Mutating a minibinder against archaeal Spt4

The target is the transcription elongation factor Spt4, from Archaea.

Target sequence: MRRPLAPFKACRNCRRLVPTDSEKCPYCGSTDLSRDWTGMVLIISKDSEVAKKLNIEEEGRYALKIH

Starting binder sequence: MDLVEFHKKLFEENPNLKPVKAYIFKDGTIAEIVKSGDKILLIVYDDDDDEEMEKIKELVKEEHEKLGLDIEEKDEEGEDVWKEIEKIYEELKQ

A model of the two together, with the target as the first chain:
């Protein structure tokens, strides 16, 4: 397992990456957090304030694979 | 879904996405910047499966060579890769 070097756990419910010391996902409330994940997509929006205010679920860190 | 399938589906389902630049780290980790208008994605490929990693590396290299895009080889490995990825992310947020 290579993941001890990354500072995140992956939420199996919403795919978000969260700090390793989290007890539950701050995005969806799930406690189903995995240390066994690979890959990451960081979604960055440079959009207008309207798109940012809508928070089109695109901003943030997401795991590619979760085990 | 393997990494090559993920990459292909991402571009098939989002035809306005264009690759911009890729980084290949000493430990084989790959980071790829892609854009579509106001949307920027930083995709990090790091899998224990060496065969998958070799396949996605070849795909990204061919893609960037065809388009004349930059590929930067980086010396970081292990924990330092994640620090460098965070630095790249902060630069993209500007």
């Amino acid at each position: 397992m290579r993941r001890p070097l990354a500072p995140f756990k992956a939420c199996r419910n919403c795919r978000r990456l969260v700090p390793t010391d989290s007890e539950k996902c701050p995005y969806c409330g799930s406690t189903d957090l995995s240390r066994d994940w690979t890959g990451m997509v960081l979604i960055i929006s440079k959009d207008s304030e309207v798109a940012k205010k809508l928070n089109i679920e695109e901003e943030g860190r997401y795991a590619l694979k979760i085990h | 879904m393997d990494l090559v399938e993920f990459h292909k589906k991402l571009f098939e389902e989002n035809p306005n996405l264009k690759p911009v630049k890729a980084y290949i780290f000493k430990d084989g980790t790959i980071a790829e910047i892609v854009k579509s208008g106001d949307k920027i994605l930083l995709i990090v490929y790091d899998d224990d499966d060496d065969e998958e990693m070799e396949k996605i590396k070849e795909l990204v290299k061919e893609e960037h060579e065809k388009l004349g895009l930059d590929i930067e080889e980086k010396d970081e490995e292990g924990e330092d890769v994640w620090k460098e990825i965070e630095k790249i992310y902060e630069e993209l947020k500007q």

Nothing here was measured: all structures and outcomes are computed predictions.

Round 1 makes D38G and I40Y in the starting binder, the first parent. Loop residue D38 hydrogen-bonds backbone to backbone with the target's K46 and lies against its D47. On the third strand, I40 pairs with the target's I44 backbone and packs against its I44 and K46. This form is predicted to grip the target less tightly, so the parent stays. Glycine makes no lasting contact, and tyrosine only grazes the target's I44 and S45. Losing the backbone bonds may be the cost, though either mutation could be responsible.

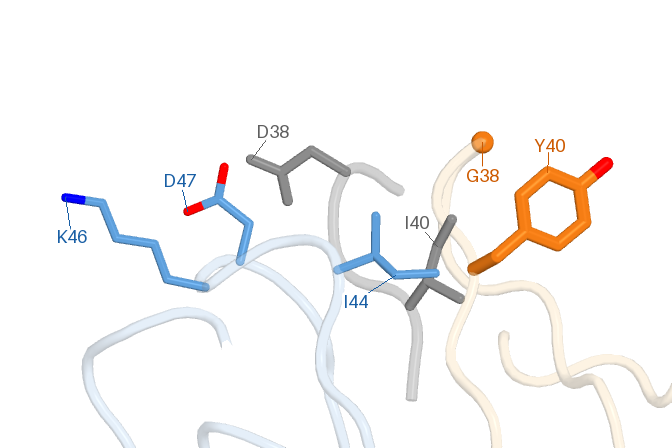
I40Y and D38G near the target's I44, K46 and D47, with old side chains gray, new ones orange and target residues blue. These views use one predicted model apiece and draw its polar contacts as dashes; the text counts only contacts that most of the models share.

Round 2 tries L3V and I40L. L3, in the first helix, brushes the target's L64 and K65, while I40 meets its I44 and K46. In this variant, the modelled interaction is weakened. Leucine keeps the backbone bond but misses the target's K46, valine loses touch, and the binder's E52 gives up its salt bridge to the target's K65. Small losses may be adding up.

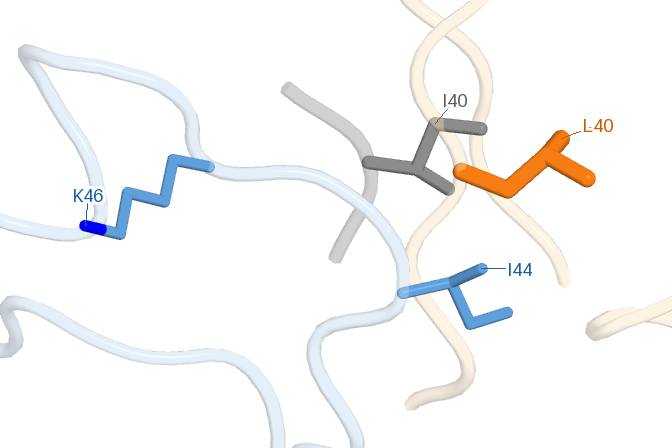
I40L beside the target's I44 and K46.

Round 3 combines I43Y and Y89N. The binder's I43, on the third strand, touches the target's V41; Y89, in the third helix, covers the target's L42, I44 and R61. By the prediction, the pair likely diminishes binding sharply. No reliable pose emerges, so there are no new contacts to read. Asparagine may be too small to replace the ring, or tyrosine too bulky for the strand.

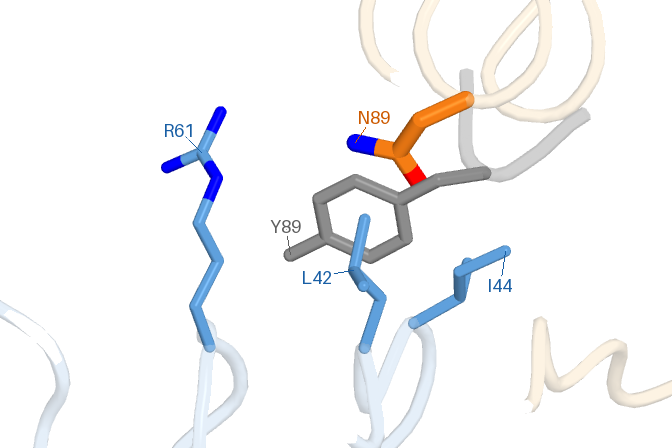
Y89N with the target's L42, I44 and R61.

Round 4 makes V44N and Q94F. The binder's V44 pairs with the target's M40 backbone and packs against that residue, while terminal Q94 skims the target's K46. This form is expected to hold the target less tightly. Asparagine keeps both interactions and phenylalanine finds no partner, but the binder's Y89 slips off the target's R61. Asparagine favors strands less than valine does, which might unsettle the interface.

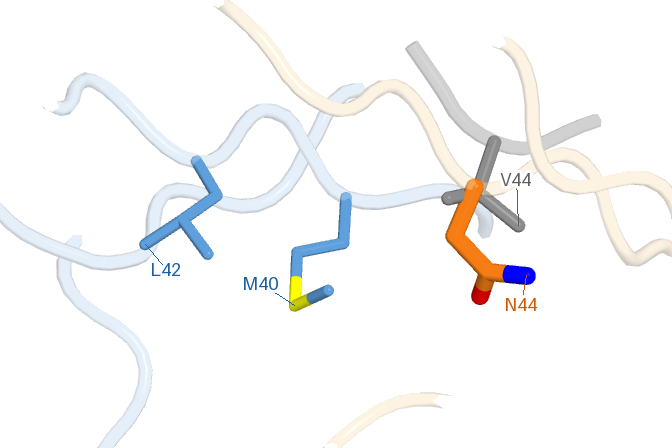
V44N beside the target's M40 and L42.

Round 5 tries D38P and L42F. D38 bonds to the target's K46 backbone and sits near its like-charged D47; the binder's L42 pairs with and packs against the target's own L42. The predicted interaction is preserved, and without a gain the parent stays. Both new residues keep the backbone bonds and packing, suggesting that these matter more here than the exact side chains.

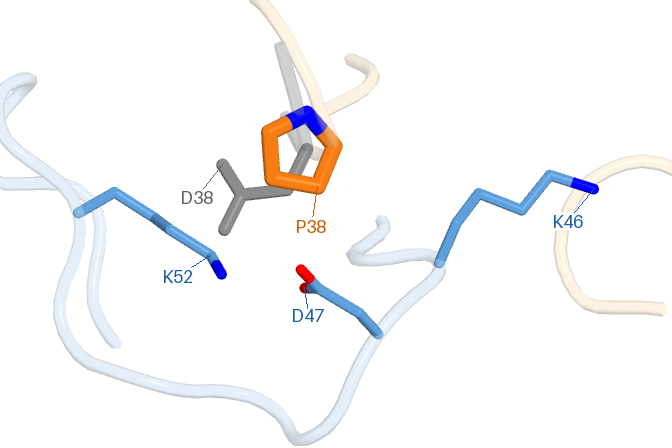
D38P near the target's K46, D47 and K52.

Round 6 brings L42M, W82N and Y89Q. The binder's L42 faces the target's L42. In the third helix, W82 rests on the target's A6, W37 and M40, and Y89 on its L42, I44 and R61. Together, the mutations are predicted to diminish binding. Methionine keeps the strand pairing, and glutamine still touches the target's L42 and I44 while hydrogen-bonding to its R61. Asparagine moves to the target's L5 and A6, leaving its W37 and M40. New polar bonds probably do not repay the lost aromatic surface.

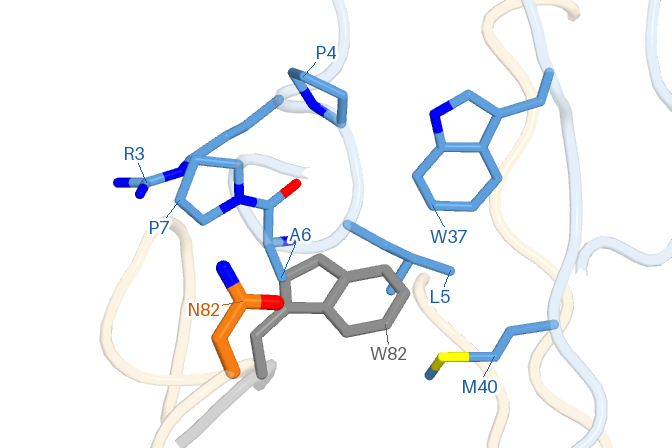
W82N among the target's R3, P4, L5, A6, P7, W37 and M40.

Round 7 makes I85Q and E86K in the third helix. I85 grazes the target's M40, and E86 forms a salt bridge with its R61. This form is computed to grip less tightly. Glutamine reaches the target's L42, but lysine has no stable contact, and the binder's Y89 loses the target's L42 and R61. Putting a positive charge near arginine is a plausible cause.

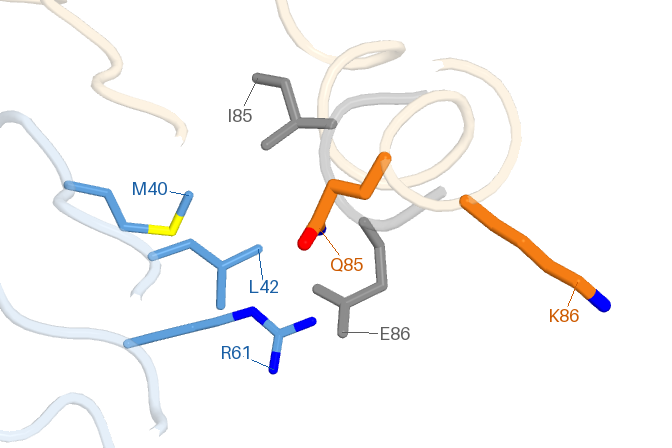
I85Q and E86K with the target's M40, L42 and R61.

Round 8 tries D47R and E86Q. The binder's loop residue D47 hydrogen-bonds to the target's T38 and forms a salt bridge with its K65, while E86 pairs with the target's R61. In this variant, the predicted interaction is greatly weakened. The binder cannot be placed with confidence. Reversing one charge and erasing the other presumably costs it attraction to these basic residues.

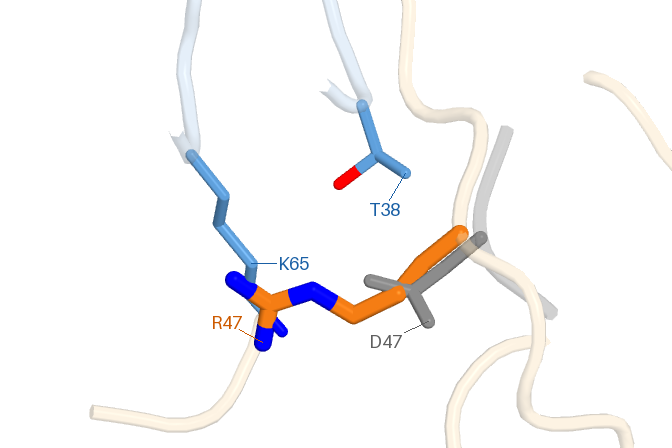
D47R, laid onto the parent's pose, near the target's T38 and K65.

Round 9 combines E86H and Y89N. Both old residues touch the target's R61, and Y89 also covers its L42 and I44. From the prediction, the pair likely reduces binding severely. Again no dependable pose appears. Y89N is shared with round 3, which casts suspicion on losing the ring, though it is never tested alone.

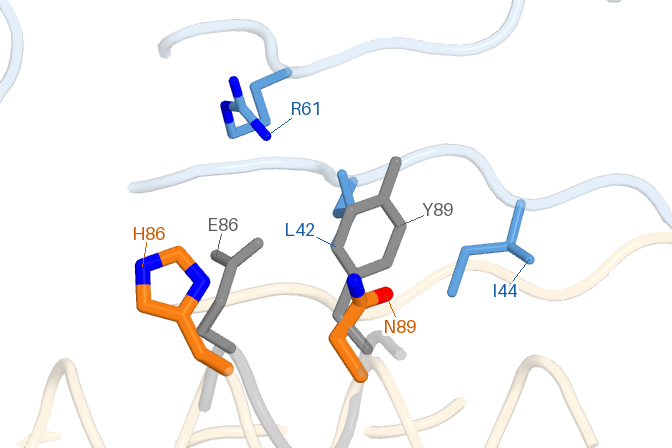
Y89N and E86H with the target's L42, I44 and R61.

Round 10 makes S36D, L41V and D46F. S36, on the second strand, has no lasting contact; L41, on the third, touches the target's V41; loop residue D46 forms a salt bridge with the target's R3 and bonds to its G39 backbone. This form is predicted to grip more tightly and becomes the parent. Aspartate hydrogen-bonds to the backbone of the target's E49 and V50, valine packs against its I43 and V50, and phenylalanine lies on its W37, T38 and G39. The aspartate appears to cap the start of a target helix, where free backbone NH groups welcome a negative charge. These gains seem to outweigh losses that include the binder's I40 backbone bond and D47 salt bridge, but the credit cannot be divided.

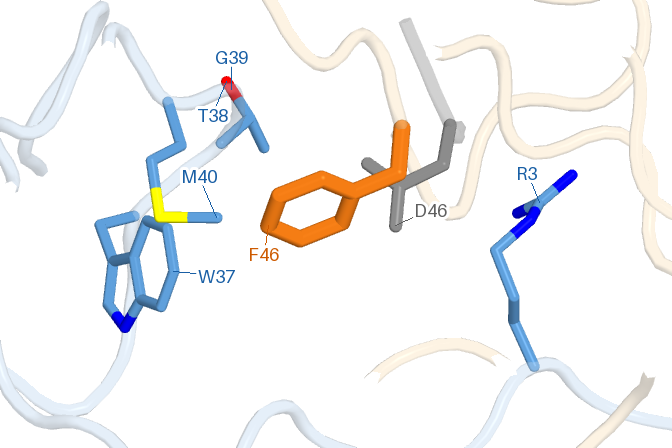
D46F among the target's R3, W37, T38, G39 and M40.

Round 11 tries N14Y and D50E. Loop residue N14 touches the target's K53, while D50, in the second helix, has no regular partner. The modelled interaction is weakened, so the parent stays. Tyrosine adds contact with the target's E49, and glutamate stays out of touch. The contacts do not explain the decline.

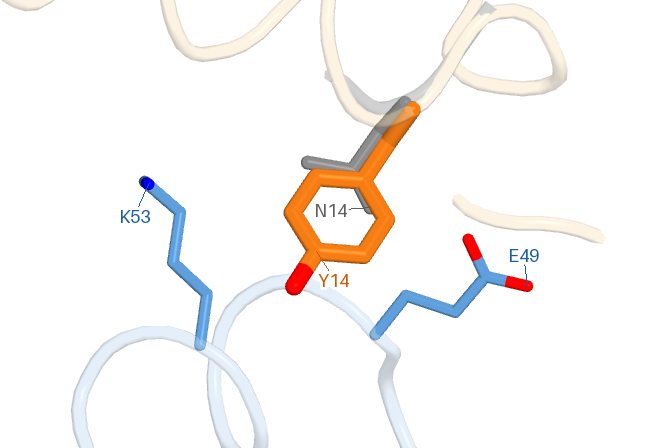
N14Y beside the target's E49 and K53.

Round 12 combines F6G and D50F. F6, in the first helix, packs against the target's L64, and D50 is unengaged. The pair is expected to diminish binding greatly. Neither new residue holds a contact. Glycine removes a hydrophobic ring and tends to destabilize helices, making it the likelier culprit, although round 11 also changed D50.

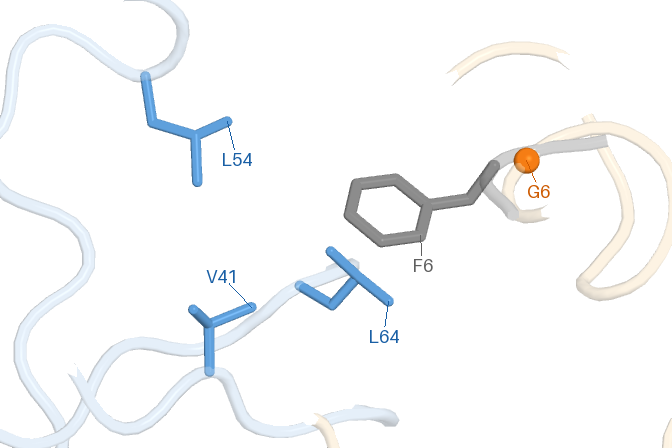
F6G with the target's V41, L54 and L64.

Round 13 makes D2S and K39D. D2, at the binder's N-terminus, has no stable contact; K39, on the third strand, lies against the target's S45, D47 and S48. This form is computed to hold the target more tightly and is the new parent. Aspartate hydrogen-bonds to the target's S45, serine brushes its K65, and the binder's L3 settles on the target's L64. Either the new bond or the better-seated first helix could account for the gain.

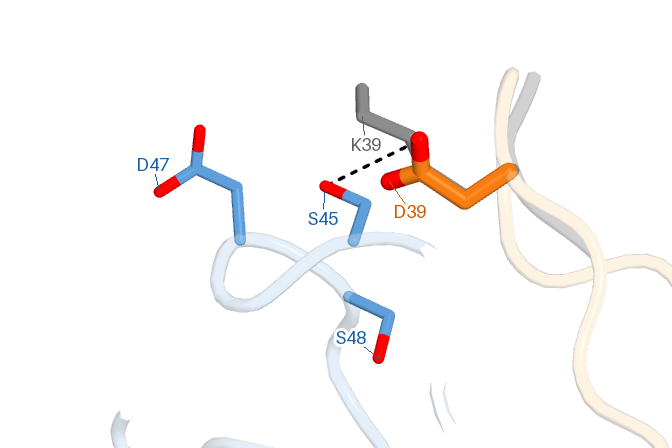
K39D near the target's S45, D47 and S48.

Round 14 tries N14L and I40Y. N14 now only skims the target's E49 and K53, and I40 packs against its I44. In this variant, the predicted interaction is strengthened, and both mutations carry forward. Leucine packs against the target's E49, V50 and K53, tyrosine merely grazes its I44, and the binder's D50 gains a salt bridge to the target's R3. Leucine probably helps by reaching the nonpolar V50, which tyrosine missed in round 11. I40Y may be tolerable now because the backbone bond it lacked in round 1 is already gone.

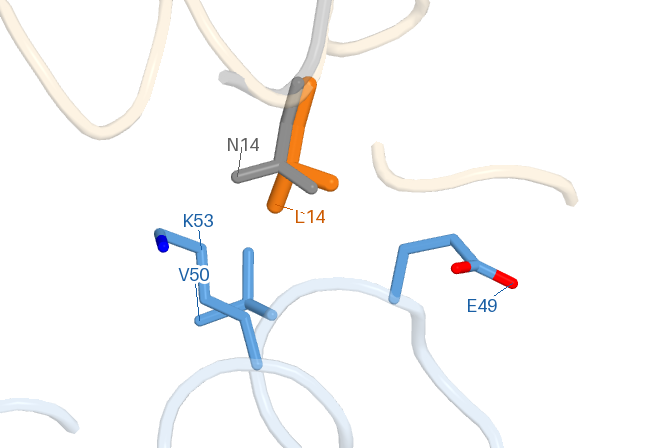
N14L against the target's E49, V50 and K53.

Round 15 brings E13L, V44S and L92T. E13, in the first helix, forms a salt bridge with the target's K53; V44 pairs with and packs against its M40; L92, in the third helix, touches its I44. By the prediction, the trio likely diminishes binding, and the parent stays. Leucine loses the salt bridge, serine keeps only the backbone bond, and threonine still reaches the target's I44. Lost charge pairing and nonpolar packing may both contribute.

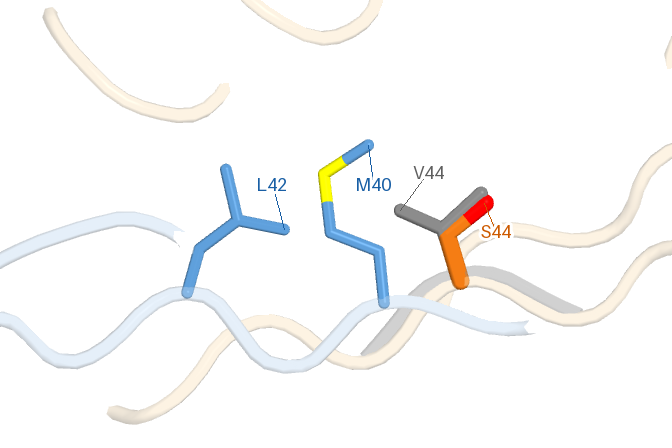
V44S beside the target's M40 and L42.

Round 16 makes I43Y and Y89P. The binder's I43 lightly touches the target's M40, V41 and L64. Y89 packs against the target's L42, I43, I44 and R61 and hydrogen-bonds to the backbone of its I43 and G60. This form is predicted to grip far less tightly. The new tyrosine packs against the target's V41, but proline keeps only the target's L42. Proline probably also distorts the helix, though I43Y, shared with round 3, may be partly to blame.

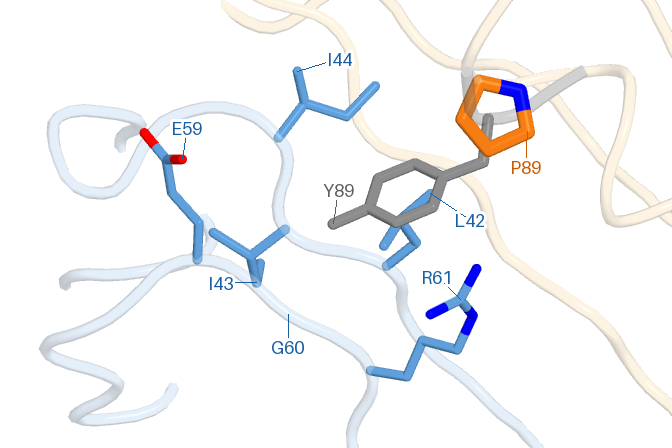
Y89P with the target's L42, I43, I44, E59, G60 and R61.

Round 17 tries L14M and L17R in one loop. L14 rests on the target's E49, V50 and K53, and L17 on its V50. The computed interaction is weakened. Methionine keeps leucine's partners, whereas arginine hardly reaches the target's V50. That nonpolar spot seems poorly suited to a charged side chain.

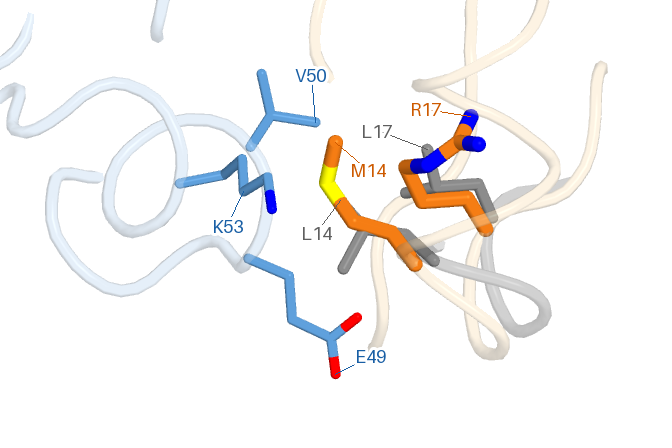
L14M and L17R near the target's E49, V50 and K53.

Round 18 combines L42S and L92W. The binder's L42 pairs with and packs against the target's L42, and L92 touches its I44. From the prediction, the pair likely diminishes binding sharply. Serine keeps the pairing and some packing, tryptophan loses contact, and the binder's I85 leaves the target's L42. Serine may offer too little nonpolar surface where phenylalanine sufficed, or tryptophan may not fit.

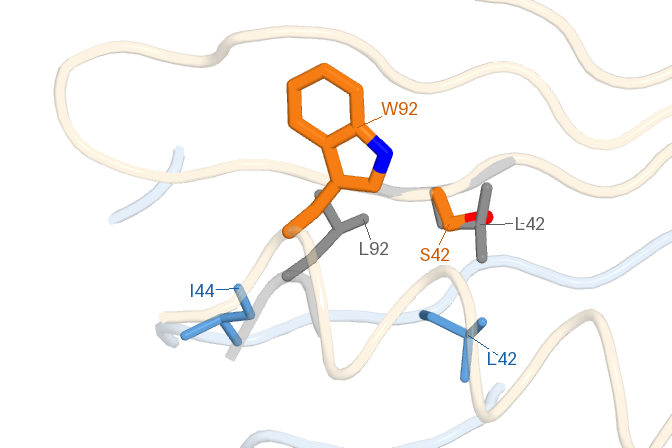
L42S and L92W with the target's L42 and I44.

The best design is the parent from round 14, carrying D2S, N14L, S36D, K39D, I40Y, L41V and D46F. It is predicted to bind far better than the start, with a confidently modelled interface.

Final binder sequence: MSLVEFHKKLFEELPNLKPVKAYIFKDGTIAEIVKDGDDYVLIVYFDDDDEEMEKIKELVKEEHEKLGLDIEEKDEEGEDVWKEIEKIYEELKQ

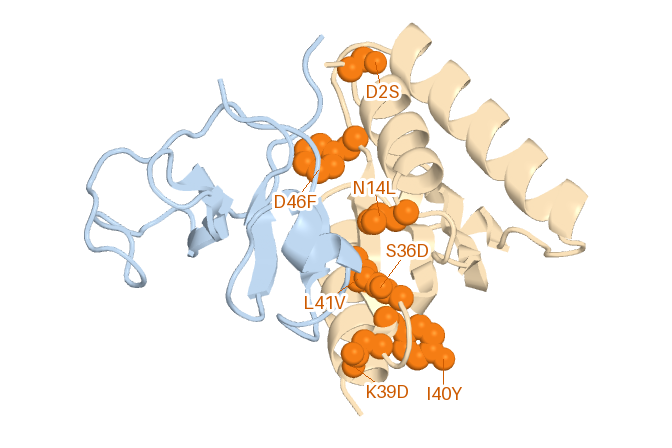
The final complex, with the target pale blue, the binder pale orange and side chains that differ from the start as orange spheres.

The predictions favor a binder strand that pairs with the target's M40 and L42, using a large hydrophobic residue at binder position 42 and valine at 44. Alongside it, they favor aromatic binder residues: Y89 over the target's L42, I44 and R61, W82 by its A6 and M40, F46 on its W37 to G39, and F6 on its L54 and L64. The target's V50 suits aliphatic partners, supplied by the binder's L10, L14, L17 and V41.

Around this core, the favored polar residues are acidic. The binder's D36 and D39 hydrogen-bond near the start of the target's helix, while its E13, D50 and E86 pair with the target's K53, R3 and R61, respectively. The predictions discourage shrinking the binder's aromatic anchors, placing positive charge at its positions 17, 47 or 86, making 42 or 44 polar, and putting glycine or proline in the contacting helices. Since every round changes several residues, these preferences remain inferences from combinations.